Side-chain swaps in a minibinder against an Asgard nucleotidyltransferase

The target is a polymerase beta nucleotidyltransferase domain-containing protein from the Asgard group: MERKLLERLKKDFSKLAKDPEVLAILLYGSHARGEASSRSDIDICIVAPKTKDQVELLRKAWREVGGKYDLWLFEELPLYIQAEIIDTHKVVYCKDLPELFEYFYPYRKRIAEFRYRQKMALGDGLDS

The starting binder, 63 residues long, is: QEKEARRRYEGLRRDRRRVVDRLDFLYFFGGSPAERKELEELAAEWKEIMKIIRDLFLEIIDR

Predicted structure:
């Protein structure tokens, strides 16, 4: 991953990172996987599980940085994108890493259960 | 004008939820070539809906 991008993100999101409702700000997608081209969108996820108003938090975030980045709350994303984020993210900001890992744990468990069912139901269990 | 934008946003949220529910099912449980093609098409549709929502939020902010 490009160090200059991460440094720019830390700077651009420094104001949002001071919001007490924000637990983490994460880079995901092609830039986080090291697969980006110059045409690739920059995908940013805000983790704010205790926010009292998701819409207002998103509006605040979009006001501060919205023209540059594809920016969404973790809980508004499809489960398969949540799985990608958990597996491949880069940390732009995190208030408390243990708290973030605790927050991710039920999602990791749910994703693992779905992948196990997929394996059993769709023929990956052909080995007996 | 803000009231109309809120109404549009709520409609887009419902469209997004429908697409997301099918997307998640196909991602985890779909496997046929037709289902993989549908997954790709729905992922593009989801991305389009997200871009429209982003543009709507930016329009509201700029007012």
């Amino acid at each position: 991953m490009e160090r200059k991008l991460l440094e720019r993100l830390k700077k651009d999101f420094s104001k949002l990172a001071k919001d007490p409702e924000v637990l983490a700000i994460l880079l995901y997608g092609s830039h986080a996987r090291g697969e980006a081209s110059s045409r690739s969108d920059i995908d940013i996820c805000i983790v704010a599980p205790k926010t009292k108003d998701q819409v207002e938090l998103l509006r605040k975030a979009w006001r501060e940085v919205g023209g540059k980045y594809d920016l969404w709350l973790f809980e508004e994303l499809p489960l398969y994108i949540q799985a990608e984020i958990i597996d491949t993210h880069k940390v732009v900001y995190c208030k408390d890493l243990p708290e973030l890992f605790e927050y991710f744990y039920p999602y990791r468990k749910r994703i693992a259960e779905f992948r196990y069912r997929q394996k059993m139901a769709l023929g990956d269990g052909l080995d007996s | 004008q803000e009231k109309e934008a809120r109404r549009r946003y709520e409609g887009l949220r419902r469209d997004r939820r429908r697409v997301v529910d099918r997307l998640d099912f196909l991602y985890f449980f779909g496997g046929s070539p037709a289902e993989r093609k549908e997954l790709e098409e729905l992922a593009a549709e989801w991305k389009e809906i997200m871009k429209i929502i982003r543009d709507l939020f930016l329009e509201i902010i700029d007012r």

The site on the target includes a helix bearing Val55, Arg59 and Trp62, a loop and strand bearing Gly67, Asp70 and Trp72, the stretch from Glu76 to Ile81, and a helix bearing Arg110 and Phe114. All structures and binding outcomes here are computer predictions, not measurements. Each candidate is built on the best design so far, called the reference, and compared with it.

What does p.Arg16Pro do in the binder's first helix? The starting design has no reliable docked position, so Arg16 has no known partner. Result: predicted affinity is essentially unchanged. The binder remains unplaced, and the swap is dropped.

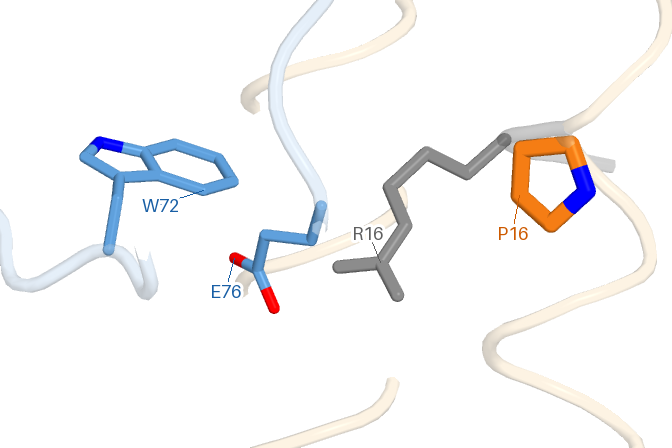
The p.Arg16Pro swap near target Trp72 and Glu76, with the old side chain gray, the new one orange and target residues blue. In every panel, a dashed line is a polar contact in that particular model; a bond that most other predictions lack is treated as absent in the text.

What about reversing the charge of the same arginine with p.Arg16Glu? Result: the modelled interaction stays level. There is still no dependable pose to interpret, and the starting design remains the reference.

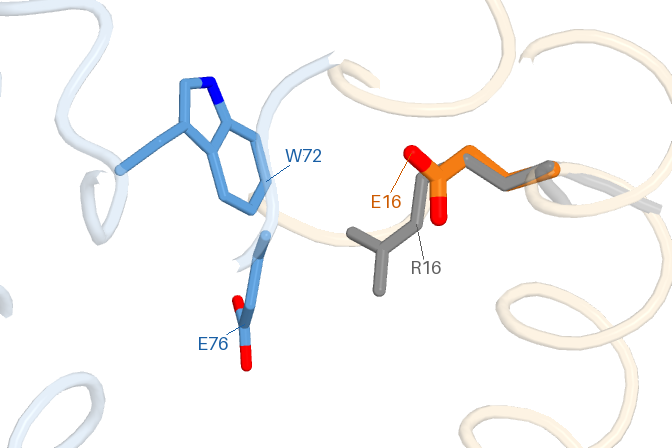
The p.Arg16Glu swap with target Trp72 and Glu76.

What happens when p.Arg6Glu and p.Val20Ala in the first helix join p.Leu39Phe and p.Met50Gln in the second? None of the old residues has an assignable contact. Result: predicted affinity rises sharply, and this becomes the reference. The binder now docks, with Ala20 against target Pro78, Phe39 against target Tyr80 and Gln50 against target Trp72, while Glu6 has no steady partner. The fit to these rings may help, but no single swap can take the credit.

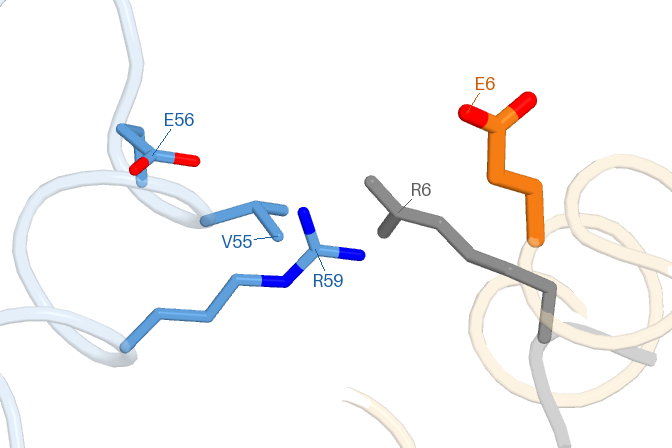
The p.Arg6Glu swap with target Val55, Glu56 and Arg59.

How does p.Trp46Phe fare? The binder's tryptophan rests on target Leu77, Pro78 and Ile81. Result: the modelled interaction gets stronger, and the swap is kept. Phe46 touches target Pro78, and binder Lys47 gains a salt bridge to target Asp70. The smaller ring may let the helix settle more comfortably while still covering a hydrophobic patch.

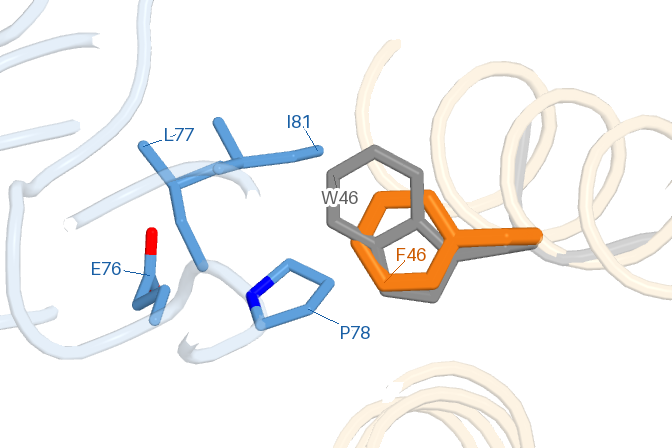
The p.Trp46Phe swap with target Leu77, Pro78 and Ile81.

What follows from p.Phe28Glu? Binder Phe28 lies against target Tyr80 and Phe114, and its backbone hydrogen-bonds to target Gln118. Result: predicted affinity rises, giving a new reference. Glu28 touches target Leu79 and Phe114 and forms a salt bridge with target Arg110, a plausible source of the gain. Contacts also rearrange nearby: binder Leu23 and Tyr27 pick up target Pro78 and Leu79 respectively, while binder Asp24 lets go of target Pro78 and Tyr80.

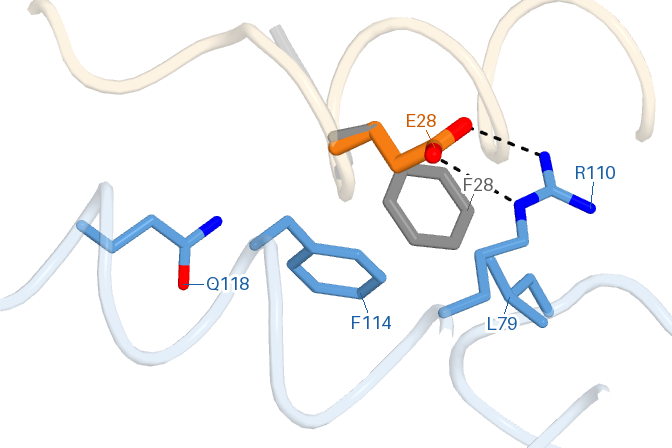
The p.Phe28Glu swap, with the old binder laid onto the new pose, beside target Leu79, Arg110 and Phe114.

Does p.Arg54Lys make a difference? Binder Arg54 packs against target Trp62 and Trp72, hydrogen-bonds to the Gly67 backbone and pairs with Asp70. Result: predicted affinity holds steady, and the reference stands. Lysine preserves all of these contacts, suggesting that either long, positive side chain can serve.

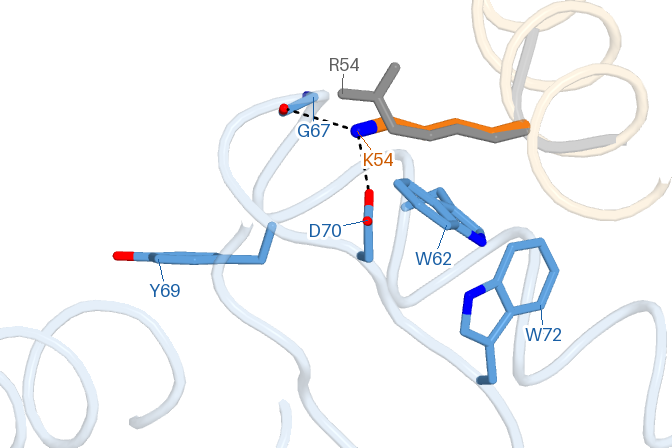
The p.Arg54Lys swap with target Trp62, Gly67, Asp70 and Trp72.

What comes of combining p.Arg16Gly, p.Ala20Val, p.Lys47Arg and p.Gln50Met? On the target, the old residues respectively form a salt bridge with Glu76, rest on Pro78, graze Tyr80 and lean on Trp72. Result: the modelled interaction gets weaker, and the set is discarded. Gly16 loses the salt bridge, the other new residues keep their partners, and binder Arg54 leaves target Trp72. The missing charge pair and glycine's poor helix formation are plausible causes, though neither is isolated.

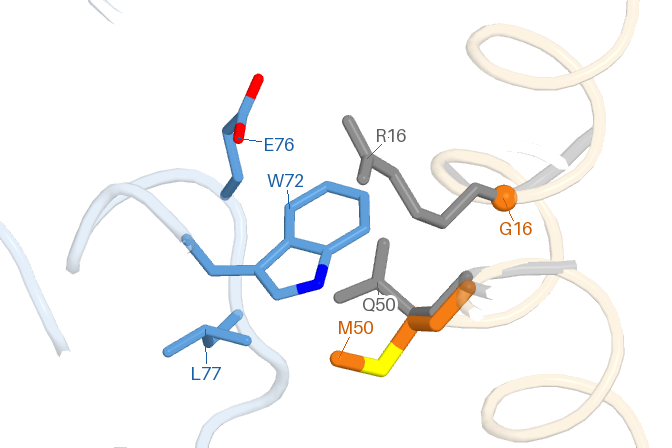
The p.Gln50Met and p.Arg16Gly swaps with target Trp72, Glu76 and Leu77.

What if p.Gln50Phe replaces the glutamine lying against target Trp72? Result: predicted affinity falls steeply, so glutamine stays. Phe50 still touches that tryptophan, but binder Arg54 loses its hydrogen bond to target Gly67, and binder Arg13 comes off target Val55. A rigid ring may be too bulky here, disturbing contacts elsewhere.

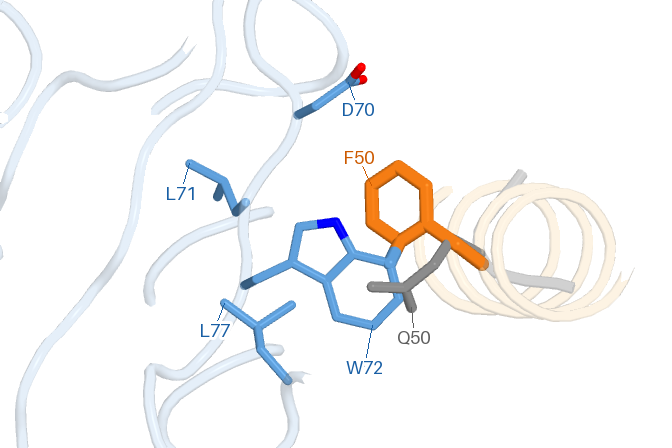
The p.Gln50Phe swap with target Asp70, Trp72 and Leu77.

How does the interface respond to p.Phe46Lys? In the current reference, binder Phe46 covers target Leu77, Pro78 and Ile81. Result: the modelled interaction becomes much weaker, and the swap is rejected. Lys46 reaches target Pro78, Tyr80 and Ile81, while binder Arg54 slips off target Trp72. Placing a charge on a greasy patch probably costs hydration with no opposite charge to compensate.

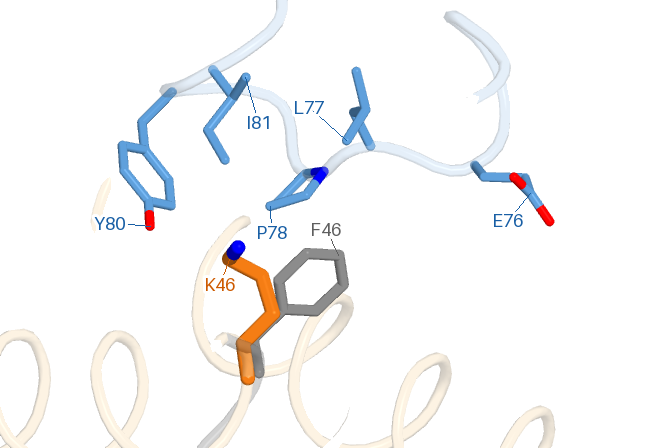
The p.Phe46Lys swap with target Leu77, Pro78, Tyr80 and Ile81.

What is the effect of p.Asp24Leu? Binder Asp24 sits against target Leu79 and hydrogen-bonds to its backbone. Result: there is a large fall in predicted affinity, and aspartate is retained. The candidate no longer docks reliably. Leucine's side chain cannot accept a hydrogen bond, which suggests that this polar link helps fix the binder in place.

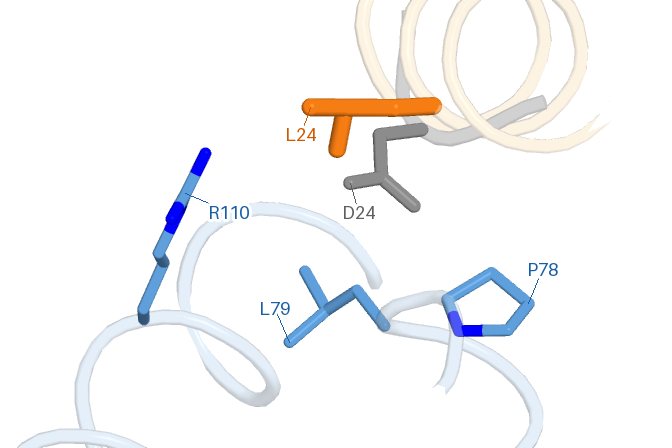
The p.Asp24Leu swap with target Pro78, Leu79 and Arg110.

What do p.Ala43Arg, p.Phe46Leu, p.Ile53Lys and p.Arg54Phe do together? Binder Ala43 brushes target Tyr80, Phe46 covers the patch around target Pro78, Ile53 touches target Trp72, and Arg54 ties into target Gly67 and Asp70. Result: predicted affinity falls, leaving the reference in place. The pose shifts. Arg43 hydrogen-bonds to target Tyr80, Leu46 meets target Trp72 and Pro78, and Lys53 pairs with target Glu76, which loses its salt bridges to binder Arg13 and Arg16. Phe54 keeps target Trp62 but gives up the polar links. The new contacts apparently fail to repay the losses, though blame cannot be apportioned.

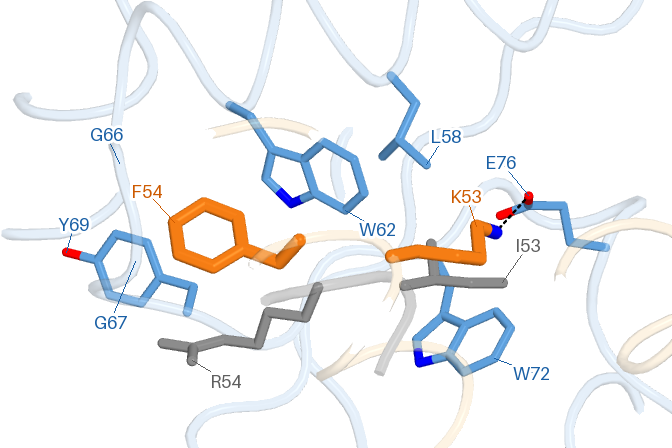
The p.Arg54Phe and p.Ile53Lys swaps with target Trp62, Gly67, Trp72 and Glu76.

What about p.Asp24Gln, p.Tyr27Asn, p.Ala43Ile and p.Phe46Gln as a group? Binder Asp24, Ala43 and Phe46 meet the target as before. Binder Tyr27 spans target Leu79, Tyr80, Ala83 and Phe114, hydrogen-bonding to Arg115 and, through its backbone, Gln118. Result: the modelled interaction weakens greatly, and none is kept. No trustworthy pose remains. Binder positions 24 and 46 are suspects, since each has proved sensitive alone.

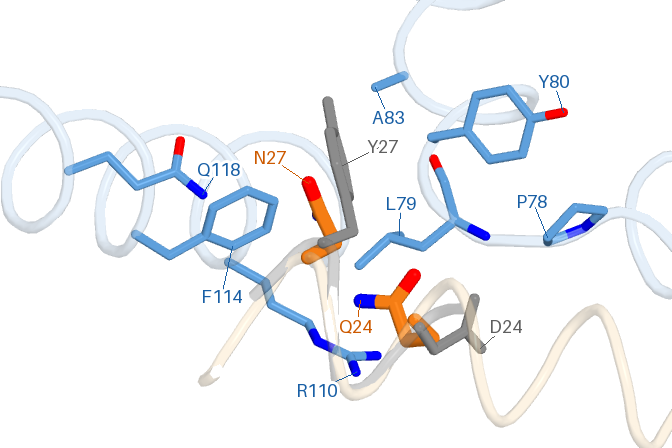
The p.Tyr27Asn and p.Asp24Gln swaps, laid onto the earlier design's pose, with target Leu79, Tyr80 and Phe114.

How do p.Ile53Met, p.Arg54Lys and p.Phe57Met fare together? Binder Ile53 touches target Trp72, Arg54 holds its network around target Asp70, and Phe57 lies on target Leu58, Arg59 and Trp62. Result: predicted affinity rises, and this candidate takes over as the reference. Met53 keeps target Trp72, Met57 keeps target Arg59 and Trp62, and Lys54 adds a hydrogen bond to the target's Tyr69 backbone. Binder Ile61 also gains target Arg59. Because lysine alone was neutral, the gain probably involves one or both flexible methionines, perhaps in concert with it.

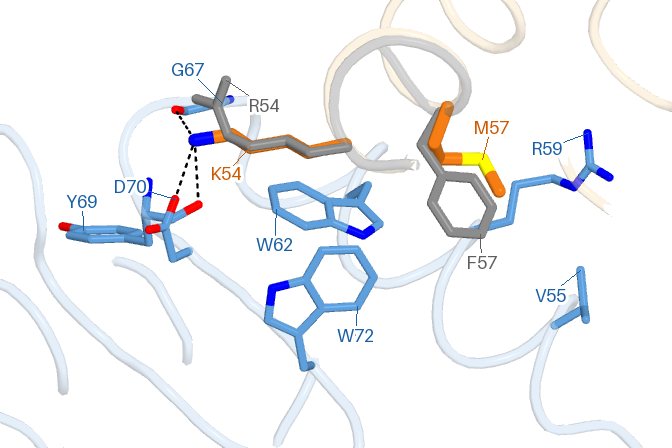
The p.Arg54Lys and p.Phe57Met swaps with target Arg59, Trp62, Tyr69 and Asp70.

What does p.Tyr27Arg do, replacing the binder ring that stretches from target Leu79 to Arg115? Result: the modelled interaction is about as strong as before, so the reference stays. Arg27 keeps target Phe114 and hydrogen-bonds to the target's Ser128 backbone, while binder Glu28 picks up target Leu79. These contacts may offset the lost ones.

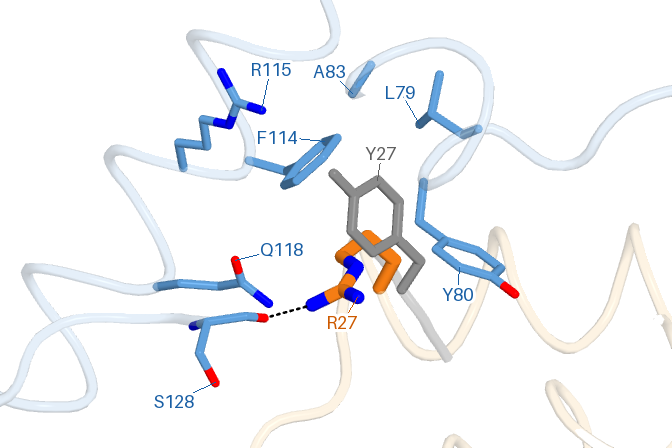
The p.Tyr27Arg swap with target Leu79, Phe114 and Ser128.

Does p.Ala43Ser matter, where the binder only skims target Tyr80? Result: predicted affinity barely moves, and alanine remains. Ser43 hydrogen-bonds to that tyrosine, but a bond at the interface's edge may merely replace one with water.

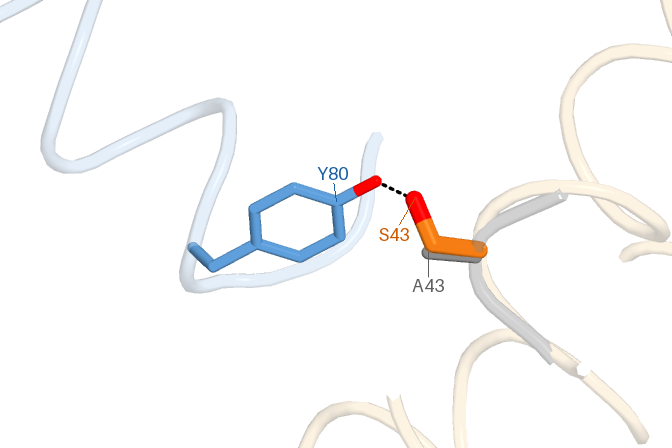
The p.Ala43Ser swap with target Tyr80.

And p.Tyr27Val, at the tyrosine that lies across target Leu79, Tyr80, Ala83 and Phe114? Result: the modelled interaction is much the same, and the swap is not adopted. Val27 retains target Leu79, Phe114 and the backbone hydrogen bond to Gln118, while binder Glu28 packs against target Leu79 and Arg110. Like arginine, valine suggests that the ring is dispensable despite its broad reach.

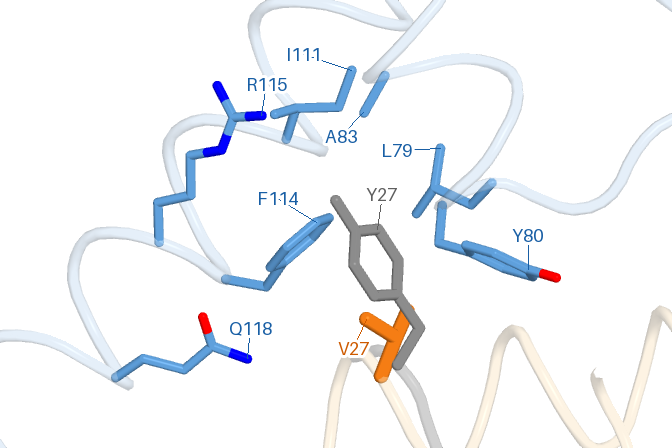
The p.Tyr27Val swap with target Leu79, Tyr80, Phe114 and Gln118.

The best design overall is the candidate that introduced the two methionines, with a confidently modelled interface and far higher predicted affinity than the start: QEKEAERRYEGLRRDRRRVADRLDFLYEFGGSPAERKEFEELAAEFKEIQKIMKDLMLEIIDR

It carries p.Arg6Glu, p.Val20Ala, p.Phe28Glu, p.Leu39Phe, p.Trp46Phe, p.Met50Gln, p.Ile53Met, p.Arg54Lys and p.Phe57Met.

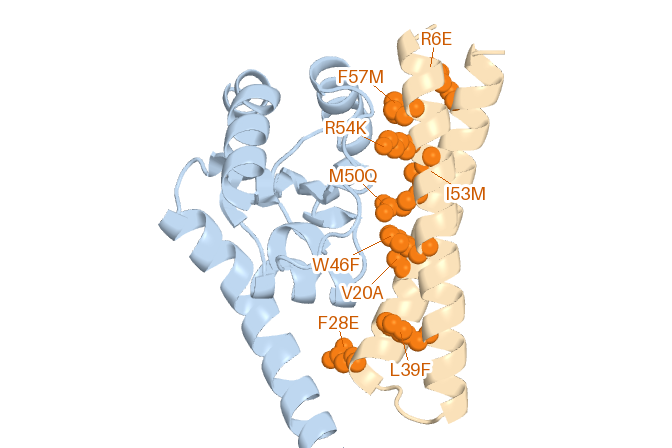
The whole final complex, with the target pale blue, the binder pale orange and side chains that differ from the start as orange spheres.

The predictions favor a hydrophobic center held by well-placed polar contacts. Binder position 46 does best with phenylalanine over target Leu77, Pro78 and Ile81. Position 24 favors aspartate against the target's Leu79 backbone, position 28 glutamate beside target Arg110, and position 54 lysine or arginine reaching target Asp70 and the Gly67 backbone. Glutamine at 50 is preferred to phenylalanine against target Trp72.

Support is less direct for binder Ala20 and Phe39 on target Pro78 and Tyr80, and for Met53 and Met57 on target Trp72 and Trp62, since these arrived in groups. The final model also pairs binder Arg13 and Arg16 with target Glu76, and binder Glu6 with target Arg59. Binder positions 27 and 43 allow some freedom. The predictions argue against leucine at 24, lysine at 46 and a bulky ring at 50 and, more tentatively, against removing the positive charges at 16 and 54.